User: The target is bacterial phosphoribosyl-ATP pyrophosphatase.

Target sequence: MTEQNHILDAVYGVILARKATQTENSYTASLMRKGLDSVLKKVGEEATELVIAGKGGVADEVVYEAADLFFHTLLLLSYQDIPLERVYTELRRRFGISGIDEKNSRTT

Starting minibinder sequence: SAARREAASERRVFRQMLREFRQARRENPNDAEGGERALREIVERTLRENPLSPLIRPLFVLNLALYLADHRSQLAAAAQ

A model of the two together, with the target as the first chain:
């Protein structure tokens, strides 16, 4: 059995499921019911927490806040019906997946 | 180290400010002007009373703007 390959895809899938079921006790569903500005507010908060954590240089705190920012970014994508794959496509475009592949294949 | 202690202090101040923001929203659920005044006063006091680095001060103000927008949105939804 394959280990975790695409943790962000797995998290995004959970967020989609919670959005679709509107589970009453779900943090995800609750935040989405409050609306776009509530979701955007959380993204800003977690970005601020990450900046402060980065300034402090304690690895566990940076990891914690980075994960929290990733989660709320995925929540925003789901709220606006933006597939996570589109972010992957944009990153491939910016960083030249062909350039990365060229570098990796050049030495063989 | 001094950077670690400063960041720990700034995180405590930030989290306290967010707790006060949430309390102010609970105390002013249907009062647009009262809620906005409370949020602004919290940030003003926080910035006045706490030494915050030049990097961090603007982020506290950014979070005020986010909470003001959220407050207005919640009131608009409730007015239906």
């Amino acid at each position: 059995m394959t280990e975790q390959n695409h943790i962000l895809d797995a998290v995004y899938g959970v967020i989609l499921a919670r959005k679709a079921t509107q589970t009453e006790n779900s943090y995800t569903a609750s935040l989405m019911r409050k609306g776009l500005d509530s979701v955007l507010k959380k993204v800003g908060e977690e970005a601020t927490e990450l900046v402060i954590a980065g300034k402090g240089g304690v690895a566990d705190e940076v990891v914690y806040e980075a994960a929290d920012l990733f989660f709320h970014t995925l929540l925003l994508l789901s709220y606006q019906d933006i597939p996570l794959e589109r972010v992957y496509t944009e990153l491939r475009r910016r960083f030249g997946i062909s350039g990365i592949d060229e570098k990796n294949s050049r030495t063989t | 180290s001094a950077a670690r202690r400063e960041a720990a202090s700034e995180r405590r101040v930030f989290r306290q400010m967010l707790r006060e923001f949430r309390q102010a929203r609970r105390e002013n659920p249907n009062d647009a002007e009262g809620g906005e005044r409370a949020l602004r006063e919290i940030v003003e006091r926080t910035l006045r009373e706490n030494p915050l680095s030049p990097l961090i001060r603007p982020l506290f103000v950014l979070n005020l703007a986010l909470y003001l927008a959220d407050h207005r949105s919640q009131l608009a939804a409730a007015a239906q």

Every structure here, and every gain, loss or lack of change, is computed rather than measured.

What does the replacement V61E do to the binder?

Reply: This mutant is predicted to bind more tightly and becomes the incumbent, the best design so far and the basis for further replacements. Position 61 lies in the binder's third helix, where neither valine nor glutamate keeps steady contact with the target, so the contacts do not explain the gain.

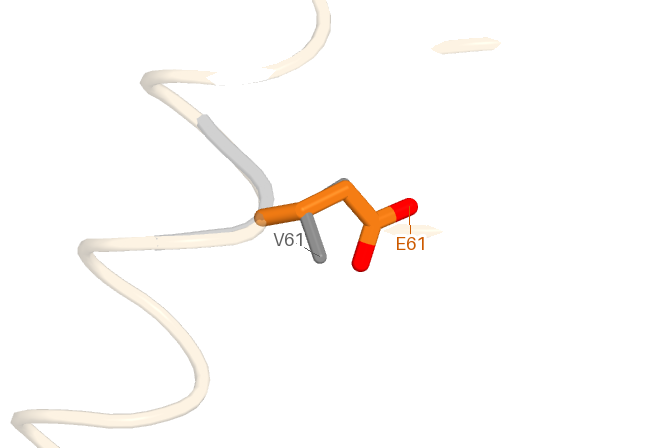
Close-up of V61E, with the old side chain gray and the new one orange; target residues, blue in close-ups, are too distant to appear here. Dashes in these pictures mark polar contacts in a single prediction; the text goes by what most predictions agree on, which may be fewer bonds.

User: What about L59I, in the same helix?

Reply: The modelled interface deteriorates, so Leu59 stays. Isoleucine rests against the target's Thr48 and Val51 just as leucine does, though the binder's Arg15 stops packing against target Glu49. Isoleucine branches closer to the backbone, which may make it a poorer fit in this helix despite its equal size.

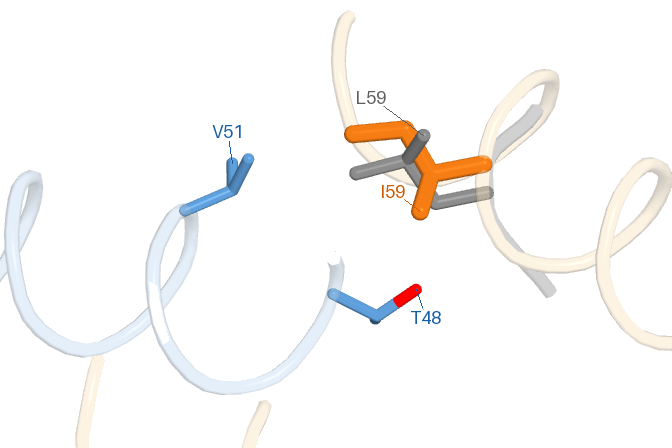
L59I beside target residues Thr48 and Val51.

User: How does F14S fare, in the first helix?

Reply: It is predicted to bind far more weakly. The binder's Phe14 spreads its ring across the target's Thr48, Glu49 and Ile52, whereas serine offers only a hydrogen bond to Glu49. Binder Arg4 and Arg15 also lose packing contacts. A small polar group probably cannot make up for the surface the ring buries.

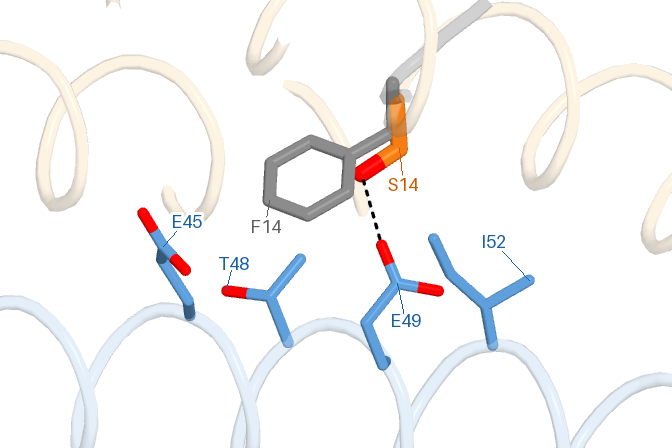
F14S with the target's Glu45, Thr48, Glu49 and Ile52.

User: And A7W, earlier in that helix?

Reply: By the model, this mutant is less likely to bind. The binder's Ala7 sits against target Lys55. Tryptophan instead reaches the target's Ile52, Ala53, Gly56 and Glu61 and hydrogen-bonds to the Ile52 backbone, while binder Ser53 loses its hydrogen bond to Lys55. The bulky ring touches more of the target but seems to disturb the arrangement around that lysine.

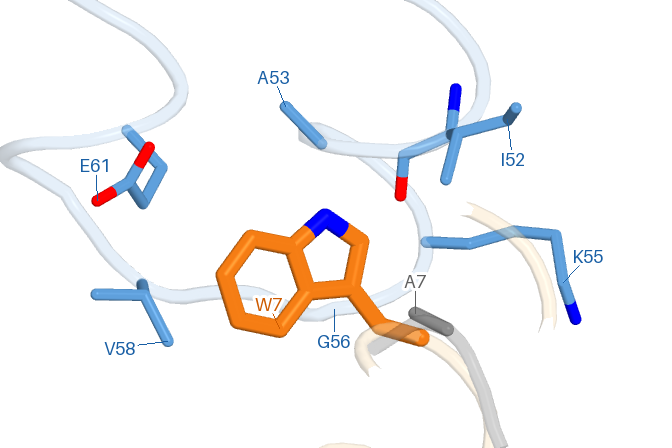
A7W among target residues Ile52, Ala53, Lys55, Gly56, Val58 and Glu61.

User: What happens with R4Q?

Reply: Predicted binding is essentially unchanged, and the incumbent keeps Arg4. Near the start of the first helix, both arginine and glutamine lean on the target's Val58, which suggests that this contact does not need a positive charge.

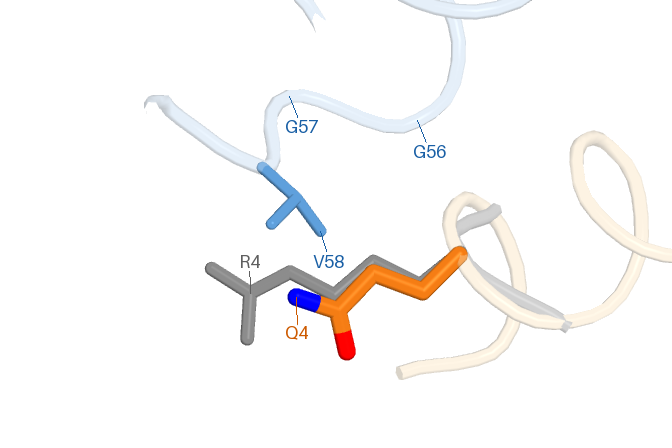
R4Q near the target's Gly56, Gly57 and Val58.

User: What is the effect of L66K, in the third helix?

Reply: The modelled interface deteriorates sharply. Binder Leu66 lies against target Lys41 and Gly44, and lysine keeps only the Lys41 contact. Placing one positive charge beside another is the likely cost, along with the lost hydrophobic packing. A new hydrogen bond from binder Asn63 to the backbone of target Glu45 does not compensate, nor does contact between binder Ala69 and target Asp37.

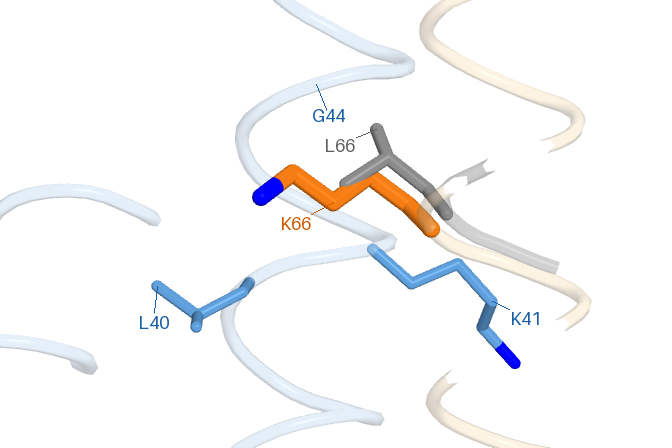
L66K with target residues Leu40, Lys41 and Gly44.

User: What does the model make of E6R?

Reply: Weaker binding is predicted. Glu6, in the binder's first helix, forms a salt bridge with target Lys55, while arginine finds no lasting partner. The binder's Glu10 and Ser53 also let go of Lys55, and its Asp70 loses a salt bridge to target Lys41. Reversing the charge plausibly unsettles the polar cluster that holds Lys55.

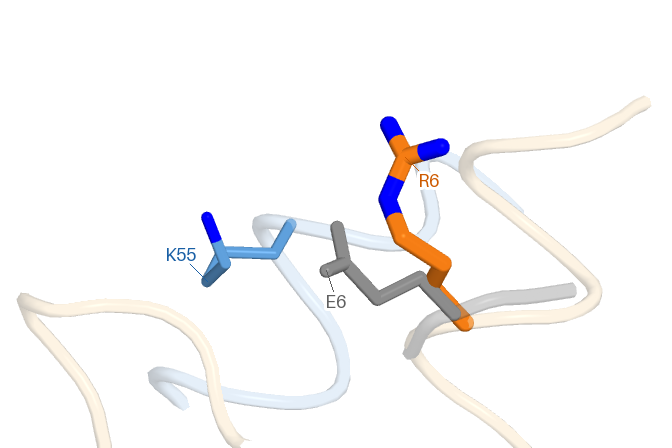
E6R and the target's Lys55.

User: How about F14N?

Reply: The model makes this mutant far less likely to bind. Phenylalanine covers the target's Thr48, Glu49 and Ile52, but with asparagine the binder cannot be placed reliably, so no new contacts can be described. As with serine, losing the broad nonpolar ring is the probable cause.

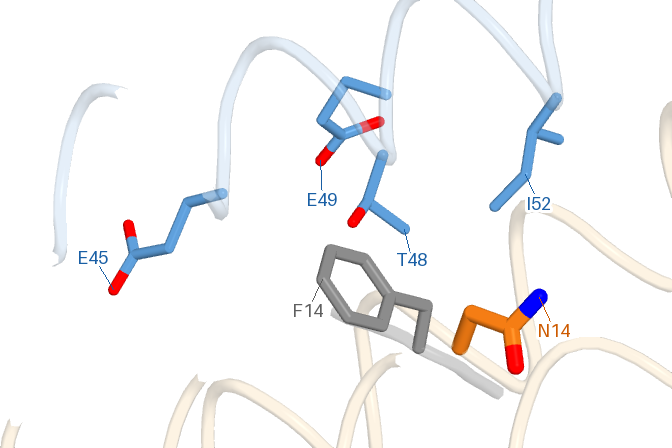
F14N laid onto the incumbent's pose, with target Glu45, Thr48, Glu49 and Ile52.

User: What comes of L75V, toward the end of the third helix?

Reply: The modelled interface improves, making V61E+L75V the incumbent. Neither leucine nor valine here touches the target consistently. Elsewhere, binder Phe14 gains contact with target Glu45, and binder Arg25 no longer sits near the like-charged target Lys41. However, binder Tyr67 stops packing against Glu45, and binder Gln74 loses a hydrogen bond to the backbone of target Lys34. The benefit appears indirect, with no clear cause in these shifts.

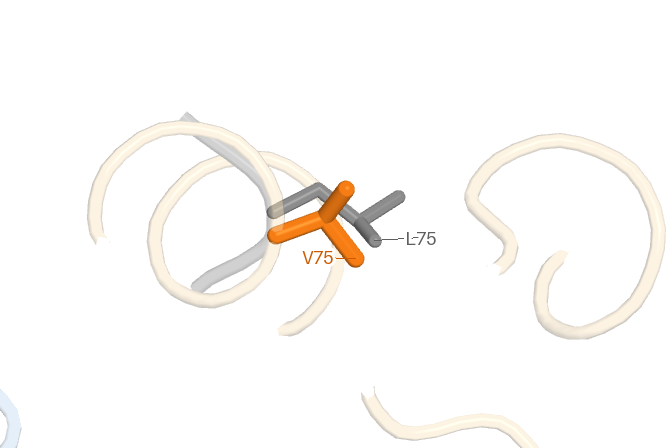
L75V, with no target residue near enough to draw.

User: What does L59S do?

Reply: It is predicted to bind more weakly than the new incumbent. Serine still meets the target's Thr48 but gives up Val51. Around target Lys55, binder Leu55 gains packing and binder Glu6 loses it. Together with the isoleucine result, this suggests that the patch suits both the reach and the shape of leucine.

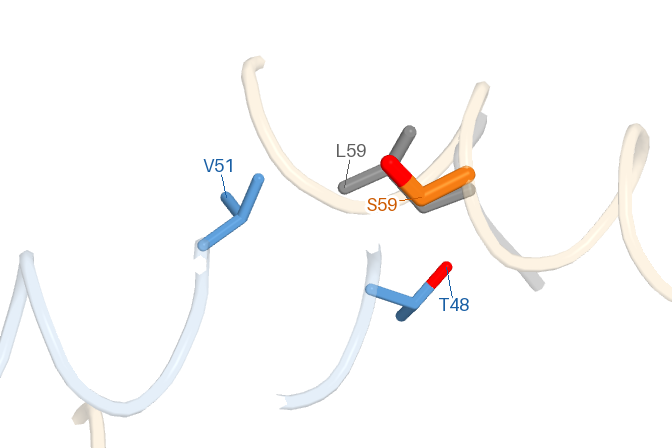
L59S next to the target's Thr48 and Val51.

User: And N63S, one helical turn along?

Reply: Predicted binding is much weaker. The binder's Asn63 hydrogen-bonds to target Thr48, which serine only grazes. Serine can form hydrogen bonds too, but these depend on distance and angle, and its side chain is probably too short here.

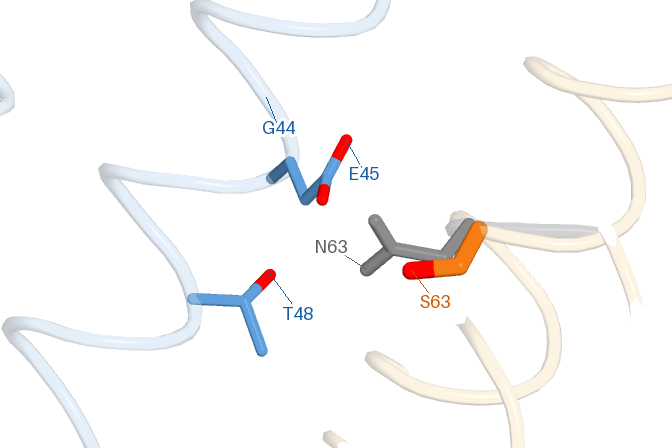
N63S with target residues Gly44, Glu45 and Thr48.

User: How does F14R compare with the incumbent?

Reply: It is far less likely to bind, by the model. In the incumbent, Phe14 contacts the target's Glu45, Thr48, Glu49 and Ile52, while the mutant yields no trustworthy bound arrangement. Despite the nearby glutamates, a flexible, positive side chain apparently cannot stand in for the ring.

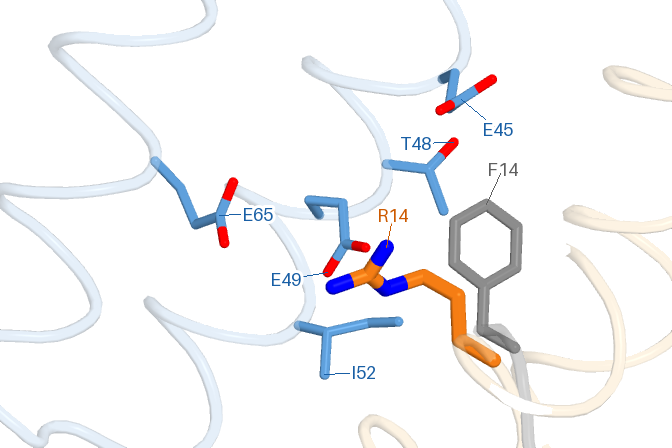
F14R superimposed on the incumbent's pose, with target Glu45, Thr48, Glu49, Ile52 and Glu65.

User: What about S53Y, in the loop before the third helix?

Reply: The modelled interface deteriorates. Binder Ser53 hydrogen-bonds to target Lys55, and tyrosine merely lies against that lysine. Its hydroxyl sits much farther from the backbone, presumably out of position to make the same bond.

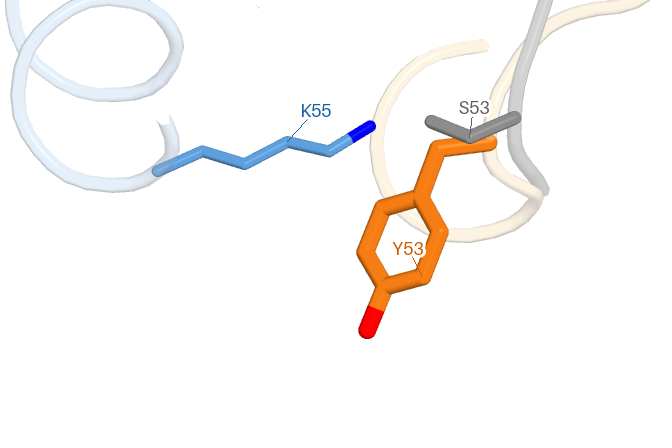
S53Y beside the target's Lys55.

User: What happens with E10Q, in the first helix?

Reply: This mutant is expected to bind more weakly. Binder Glu10 forms a salt bridge with target Lys55, whereas glutamine just brushes target Ile52. The binder's Glu6 and Ser53 lose their hold on Lys55 as well, although its Leu55 gains contact there. Since glutamine is about the size of glutamate, the negative charge is probably what matters.

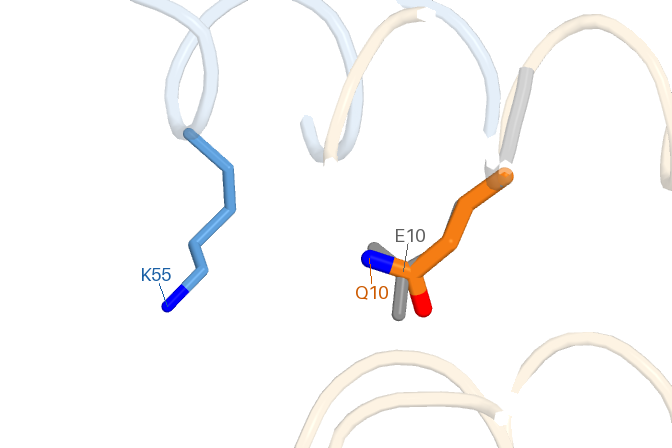
E10Q with target Lys55.

User: How does Y67T fare, in the third helix?

Reply: It is predicted to bind more tightly, so the incumbent is now V61E+L75V+Y67T. Threonine keeps tyrosine's contact with target Lys41 but drops the hydrogen bond to target Glu45. The binder's Leu55 and Ile56 settle against target Lys55, while its Glu6, Phe14 and Leu66 shed some packing and its Arg25 again approaches Lys41. A smaller side chain may let the binder seat differently, though these mixed changes leave the reason uncertain.

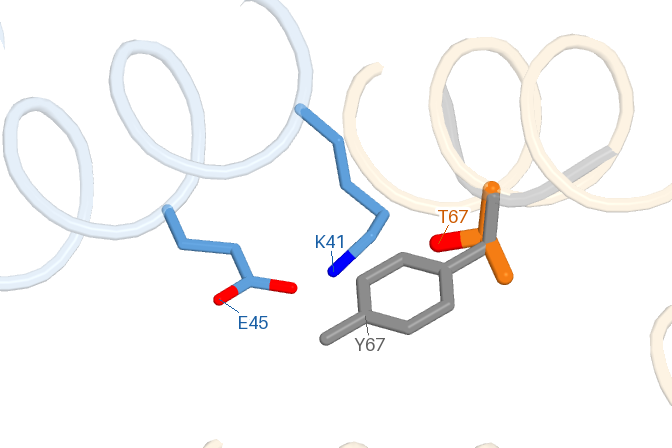
Y67T with the target's Lys41 and Glu45.

User: What is the effect of R11Y?

Reply: By the model, binding becomes less likely. Arg11, in the binder's first helix, makes a salt bridge with target Glu61. Tyrosine instead lies against the target's Glu49, Ile52 and Glu65, hydrogen-bonding to Glu65, and binder Arg15 loses its bridge to Glu49. Those lost charge pairs seem to outweigh the gains, which include a restored bridge between binder Asp70 and target Lys41.

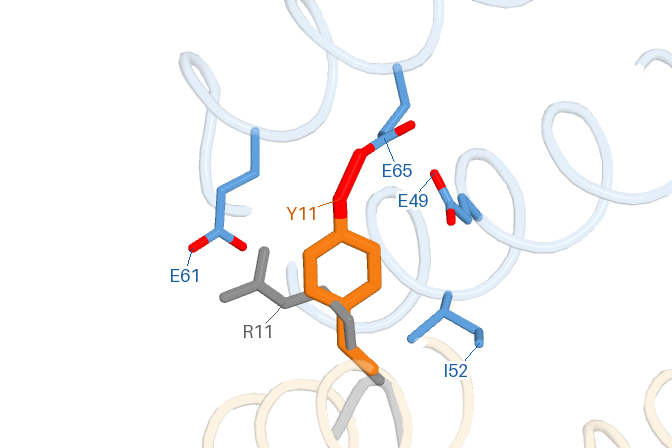
R11Y among target residues Glu49, Ile52, Glu61 and Glu65.

User: And R4Y?

Reply: The modelled interface is about as good as before, so Arg4 remains. Tyrosine keeps the contact with target Val58, extends to target Gly56 and hydrogen-bonds to target Glu61. The extra contacts bring no evident benefit, and as with glutamine, the position looks tolerant.

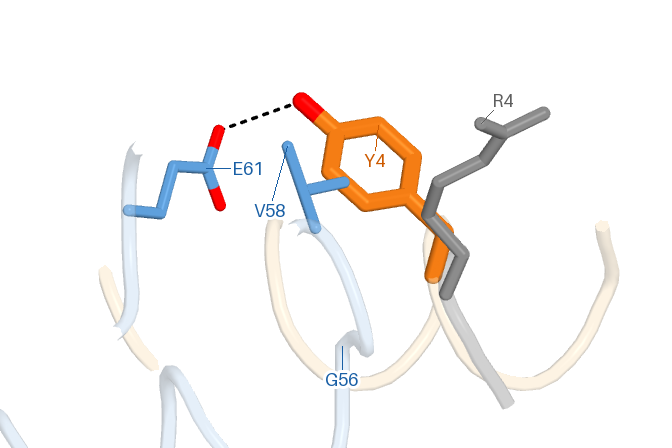
R4Y near the target's Gly56, Val58 and Glu61.

User: What does F14R do now that the incumbent carries Y67T?

Reply: It is again predicted to bind far more weakly. This time arginine has a defined position, covering the target's Thr48, Glu49 and Ile52 as phenylalanine does. It adds a salt bridge to Glu49, plus contact with target Glu45 and a hydrogen bond to its backbone. Yet the binder's Arg15, Leu18 and Thr67 all lose packing. Even with a charged partner, arginine appears to be a poor substitute for a flat hydrophobic ring.

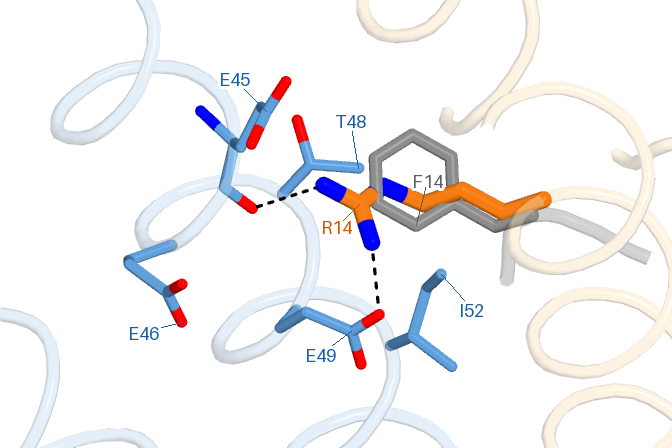
F14R with target residues Glu45, Glu46, Thr48, Glu49 and Ile52.

User: How about A7K?

Reply: The modelled interface deteriorates, and Ala7 stays. Lysine trades alanine's contact with target Lys55 for one with Gly56. The binder's Glu6 and Glu10 lose their salt bridges to Lys55, and its Arg4 leaves target Val58, although its Ile56 and Leu66 gain some packing. As with tryptophan, a larger side chain seems to disrupt the Lys55 site, and here positive charge may add to the cost.

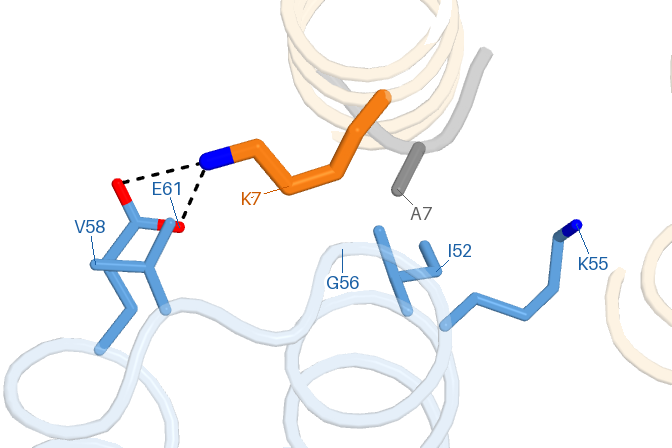
A7K with the target's Ile52, Lys55, Gly56, Val58 and Glu61.

User: Which design is best overall?

Reply: It is V61E+L75V+Y67T, which has a confidently modelled interface and is predicted to bind far more tightly than the starting design.

Its sequence is: SAARREAASERRVFRQMLREFRQARRENPNDAEGGERALREIVERTLRENPLSPLIRPLFELNLALTLADHRSQVAAAAQ

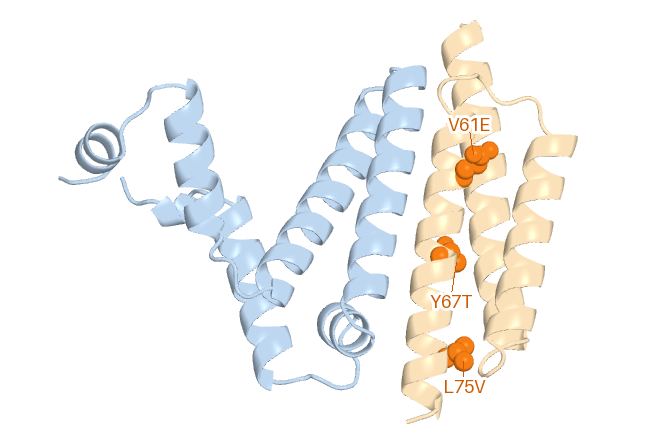
The whole final complex, with the target pale blue, the binder pale orange and the side chains changed by V61E+L75V+Y67T as orange spheres.

User: What does this target want from a binder?

Reply: The predictions favor a hydrophobic center flanked by matched charges. The largest losses come from replacing the binder's Phe14, Asn63 or Leu66. They point to a nonpolar ring over target Thr48, Glu49 and Ile52, a polar side chain long enough to hydrogen-bond to Thr48, and an uncharged, hydrophobic one beside target Lys41. Against the target's Thr48 and Val51, binder position 59 does better with leucine than with isoleucine or serine.

Around target Lys55, the model prefers the binder's acidic Glu6 and Glu10, small Ala7 and hydrogen-bonding Ser53. The target's Glu61 pairs with binder Arg11, and its Glu49 and Glu65 with binder Arg15, though no mutant tests Arg15. Binder position 4 is tolerant, position 67 does better with threonine than with tyrosine, and Glu61 and Val75 on the binder help without steady target contact.

The predictions argue against polar or charged residues in place of Phe14, positive charge at binder positions 6, 7 and 66, and bulk at positions 7 and 53, even where the new side chain adds contacts of its own.